Q: What surface does the binder cover? The target is a DsbA-like protein from Megasphaera, and the binder is an 86-residue minibinder.

Target: MKHIVITNYSDPVCVWCWGTEPIFRAMETHYPNRFSIRYVMGGMVRDLSDFDDEENGIGGGDADTINAQLREHLAESTAVHHMPVAVDKYHLFSERFNSSFPQNIAYKAAQIAAPDMADSFLRRIREATLTEGAVTGDYEVLDKLAEEFGLPMDAYREALKSGEAEKAFKSDVDEAIAAKVQVFPTVTLTVNGKEETFGGYYTFDDYVARIRKLSDGAIEPAKPDVSFEYLSRLLKQYHRLAAEEIRCAFDFETKEALDSWLAPYLADGKVAKEQLGGDYMITLASV

Starting binder: MKDLAVLYILKKMFFFAKRRGLIKLSYEEIRKVLSEADDEDLTVESISEKLGVSAEEFYRVVGSPEEFLEYSKKNGSPYGMRFKYR

A: The binder's tail loop runs along a largely hydrophobic stretch lined by the target's W16, M44, V183, F184 and Y201. Its first two helices face an acidic region that includes the target's E54, E55, E72 and E76. All structures and binding outcomes here are computed, not measured in a lab.

Q: The first mutant has S77->R and R82->E in the tail. S77 hydrogen-bonds to the target's Y201 and Y202, and R82 forms a salt bridge with its E55. What happens?

A: Predicted binding is reduced, so the starting design remains the running best. R77 has no lasting contact, and E82 only grazes the target. Losing serine's hydrogen bonds, or bringing an acid near the target's D53 and E55, could be responsible.

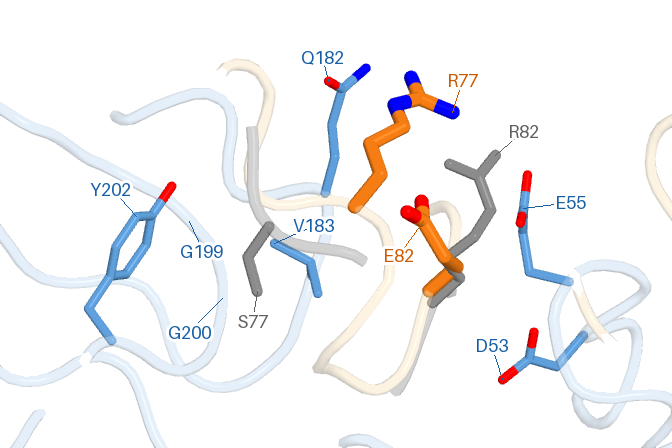
S77->R and R82->E near the target's E55 and Y202, with old side chains gray, new ones orange and target residues blue. Dashes in these pictures mark polar contacts in a single prediction; the discussion ignores those that don't recur across predictions.

Q: What about R82->K with E28->Q? E28, in helix 2, hydrogen-bonds to the target's Q69.

A: Predicted binding is essentially unchanged, and neither change is kept. Both that hydrogen bond and the salt bridge to the target's E55 disappear, suggesting that neither is essential.

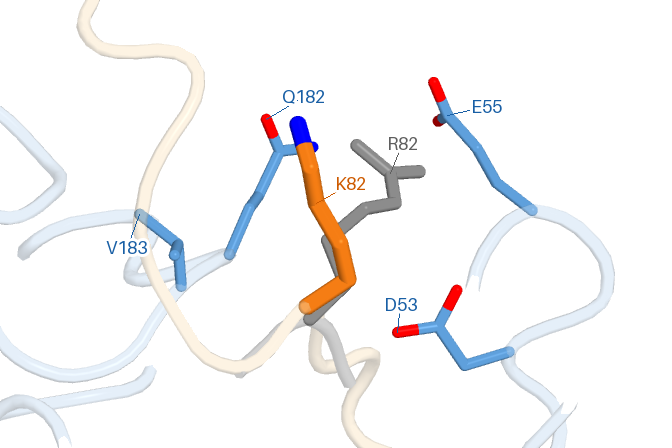
R82->K beside the target's D53, E55 and Q182.

Q: Next come L7->F, Y8->F and K11->I in helix 1, with Y85->H in the tail. L7 and Y8 rest against the target's E76, Y8 also meets W16, and K11 pairs with E72 and E76. Y85 lies against the target's V173, A176 and I177 and hydrogen-bonds to the G42 backbone.

A: This mutant is predicted to bind more weakly and is dropped. Both phenylalanines keep their positions' contacts, but I11 cannot form salt bridges, and H85 reaches only the target's I177. Either loss could matter.

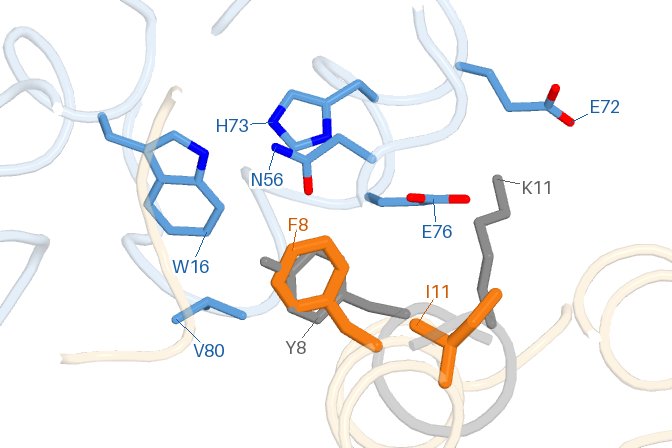
Y8->F and K11->I near the target's W16, E72 and E76.

Q: And R31->Q alone? This helix 2 arginine pairs with the target's E72 and hydrogen-bonds to the G57 backbone.

A: Predicted binding stays about level, and the running best stands. Q31 makes no persistent contact, so arginine's bonds seem dispensable in this design.

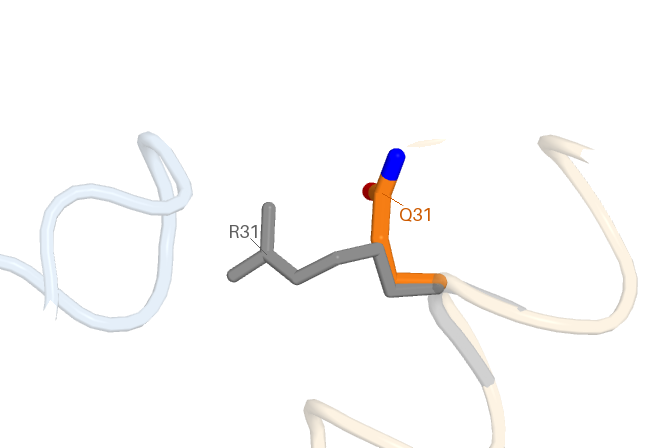
R31->Q, with the old binder overlaid on the new pose and no target residue near enough to draw.

Q: What does S35->D do? S35, also in helix 2, has no regular contact with the target.

A: Predicted binding is greatly improved, and this becomes the running best. D35 sits near the target's E72 and E76, where like charges should repel, so its own contacts don't explain the gain. A shift in pose may contribute: the binder's Y8 now reaches the target's V80, and its K73 reaches D206 and R210.

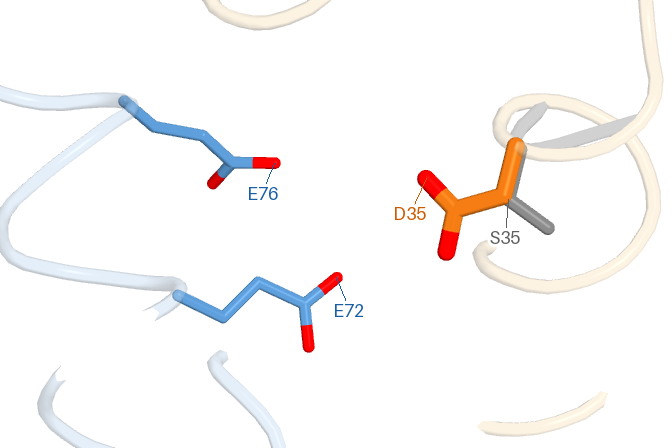
S35->D near the target's E72 and E76, with the old binder overlaid on the new pose.

Q: Now take K11->R, Y27->H, R31->Q and R86->D. K11 pairs with the target's E76, Y27 lies against E54 and E55, and R31 now hydrogen-bonds to their backbone. The binder's last residue, R86, is near the target's R46.

A: The modelled interface deteriorates sharply, and the mutant is discarded. It cannot be placed reliably on the target, so there are no contacts to read and no single change to blame.

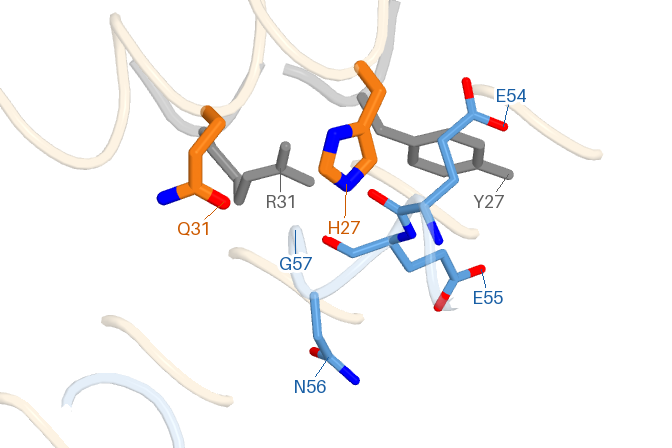
Y27->H and R31->Q, overlaid on the earlier pose beside the target's E54, E55 and N56.

Q: How about R31->V with M81->I, F83->Y and R86->K in the tail? M81 nestles against the target's C14, W16, M44 and H73, while F83 lies along its residues 181 to 184.

A: Predicted binding is much weaker, so none is kept. V31 loses its hold on the target, and I81 no longer reaches C14. Y83 turns to the target's M44 and D50, and K86 also pairs with D50. The new polar bonds may not make up for the lost contacts, though the four changes cannot be separated.

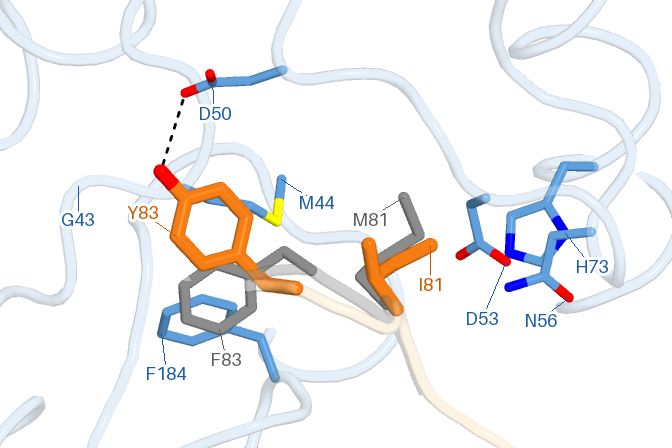
M81->I and F83->Y among the target's M44, D50, H73 and F184.

Q: Another mutant combines L4->E, K11->H, G80->A and Y85->W. L4 brushes the target's A75 and A79, and G80 skims W16, V183 and F184. K11 has its salt bridge, and Y85 its hydrophobic patch.

A: Predicted binding is greatly reduced, and the running best stays. No trustworthy pose emerges. Less positive charge facing an acidic surface, or extra bulk in the tail, might be the cause.

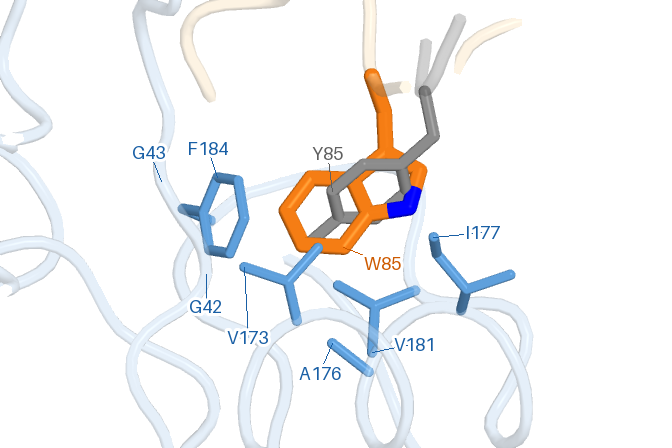
Y85->W near the target's G42, V173, A176 and I177.

Q: What of K12->Q and I47->L? K12, in helix 1, hydrogen-bonds to the target's N56, and I47, in helix 3, is away from the interface.

A: The pair is predicted to boost binding, and both are carried forward. Q12 keeps the hydrogen bond, and L47 still makes no contact. Helix 1 may settle better, since the binder's A5 now meets the target's A79 and its R19 meets E55. Neither change can be credited alone.

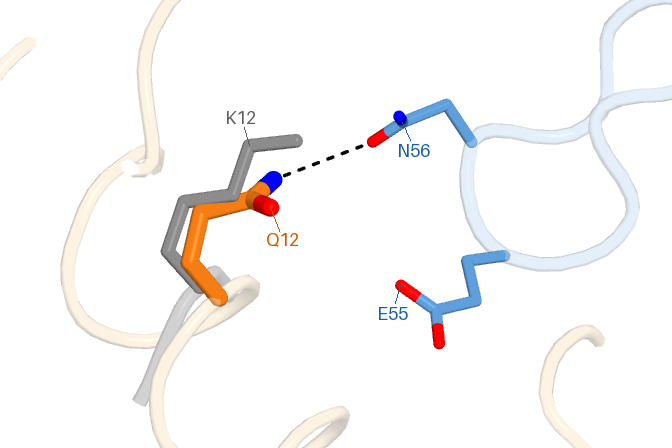
K12->Q beside the target's E55 and N56.

Q: Then V6->E, I9->L, V61->L and K73->S? Only K73, in helix 5, touches the target, through a salt bridge to D206 and a backbone hydrogen bond to R210.

A: Predicted binding is stronger, and all four join the running best. S73 keeps the backbone bond but gives up the salt bridge, while the other three stay off the target. The binder's Y8 takes over from Q12 in bonding to the target's N56. The contacts offer no clear explanation.

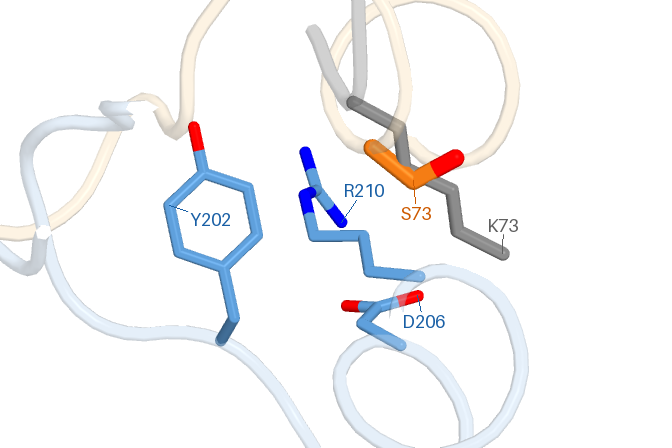
K73->S near the target's Y202, D206 and R210.

Q: What happens with A5->K, where the helix 1 alanine sits against the target's A79?

A: It is predicted to diminish binding greatly, so alanine stays. K5 still touches A79, and no lost contact accounts for the drop. A long, charged side chain probably suits this close, nonpolar spot poorly.

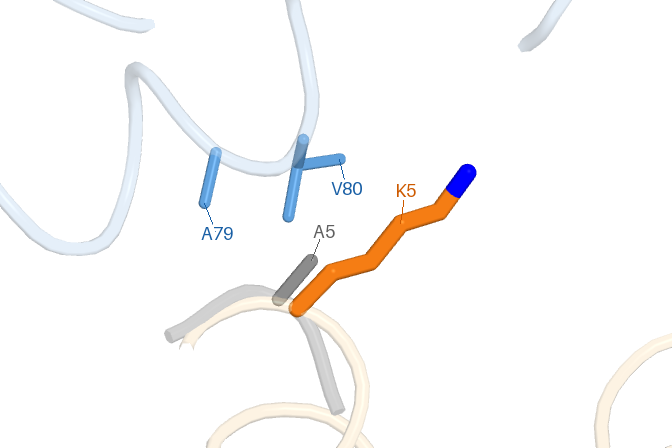
A5->K beside the target's A79 and V80.

Q: And R19->Y? R19, further along helix 1, forms a salt bridge with the target's E55.

A: The modelled interface deteriorates severely, and arginine is retained. The mutant has no dependable pose. As this is the only change, the likely inference is that a neutral ring cannot replace the positive charge facing the target's acid.

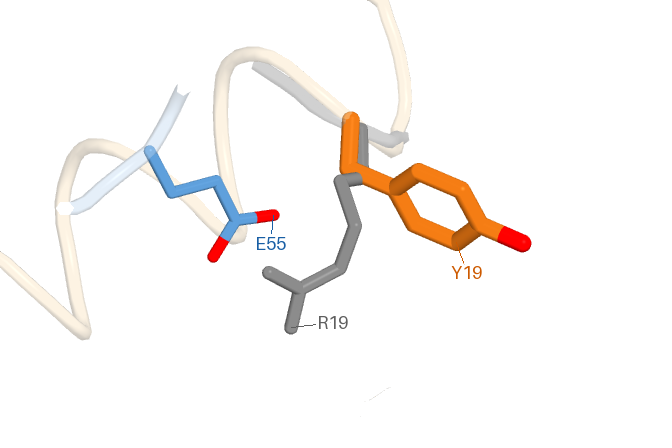
R19->Y, overlaid on the earlier pose beside the target's E55.

Q: Consider R31->Y with R86->A. R31 bonds to the backbone of the target's E54 and E55. R86 now forms salt bridges with its D47 and D50 and a hydrogen bond with S49.

A: This mutant is predicted to bind far more weakly and is set aside. Y31 still finds target backbone, at E55, N56 and G57, but A86 merely grazes R46. The lost salt bridges are a plausible cause, although the tyrosine may share the blame.

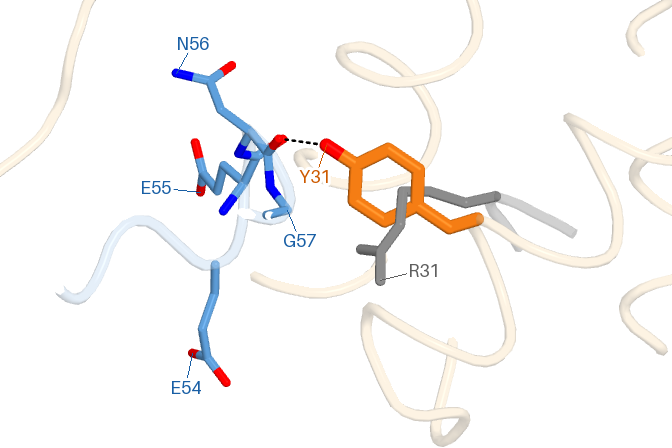
R31->Y beside the target's E54, E55, N56 and G57.

Q: What about Y85->L alone, where tyrosine covers the target's V173, A176 and I177 and bonds to G42?

A: Predicted binding is reduced, so tyrosine stays. L85 still finds hydrophobic partners but loses the target's V173 and G42, and the binder's F83 slips off F184. The site seems to favor a ring long enough to span the patch and place a hydroxyl by the backbone.

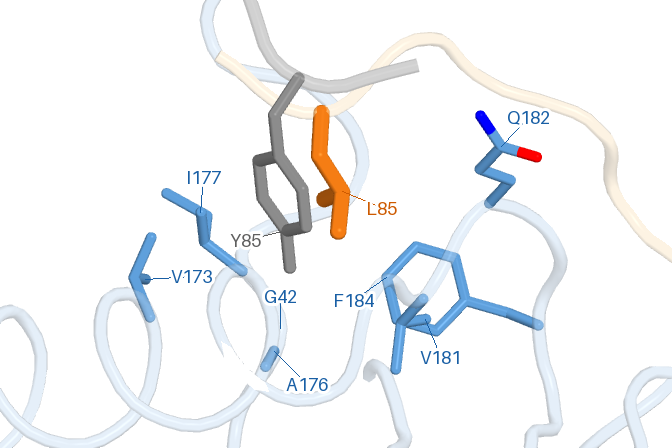
Y85->L among the target's G42, V173, I177 and F184.

Q: And Q12->L with F83->Y? Q12 lightly touches the target's E55 and N56, and F83 rests against M44 and F184.

A: Predicted binding is far weaker, and neither is kept. L12 only skims the target's N56. Y83 keeps phenylalanine's contacts and adds a hydrogen bond to D50, while the binder's R31 loses some contact with E55 and N56. The hydroxyl may disturb the fit, or leucine may suit its polar surroundings poorly.

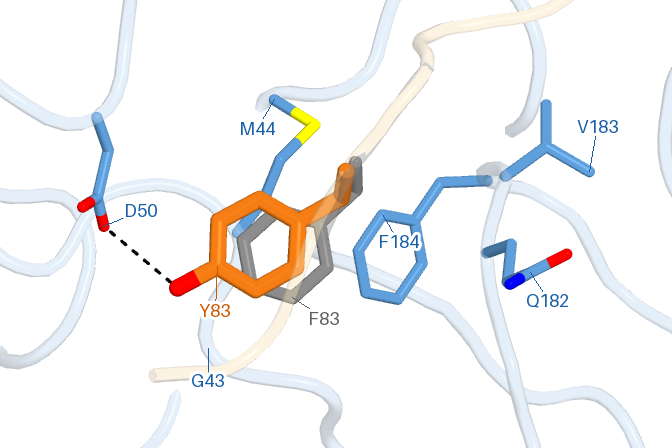
F83->Y among the target's M44, D50 and F184.

Q: Which design is best overall?

A: The one carrying V6->E, I9->L, K12->Q, S35->D, I47->L, V61->L and K73->S. It has a confidently modelled interface and is predicted to bind far more tightly than the start.

Final binder: MKDLAELYLLKQMFFFAKRRGLIKLSYEEIRKVLDEADDEDLTVESLSEKLGVSAEEFYRLVGSPEEFLEYSSKNGSPYGMRFKYR

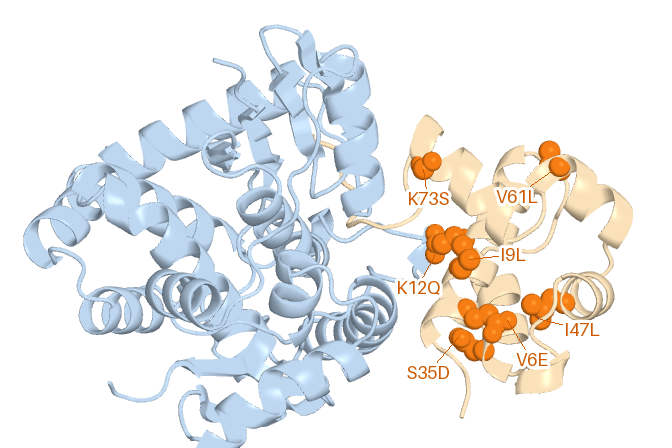
The final complex, with the target pale blue, the binder pale orange and side chains that differ from the start as orange spheres.

Q: So what does this target want from a binder?

A: The predictions favor a tail whose Y79, M81 and F83 lay hydrophobic side chains on the target while bonding backbone to backbone with its Y201, F184 and Q182. They favor serine at binder position 77, tyrosine at 85, and a helix 1 with small A5 and aromatic Y8 against the target.

Around that core, they favor positive side chains facing the target's acids: R19 toward E55, K11 toward E76, and R86 toward D47 and D50. Only R19 is tested alone. Charge matching is not the whole story, since the binder's D35 brings a large predicted gain despite acidic neighbors.

The changes to avoid are lysine at binder position 5, tyrosine at 19 and leucine at 85. Tyrosine at 83 is also suspect, though it appears only alongside other changes.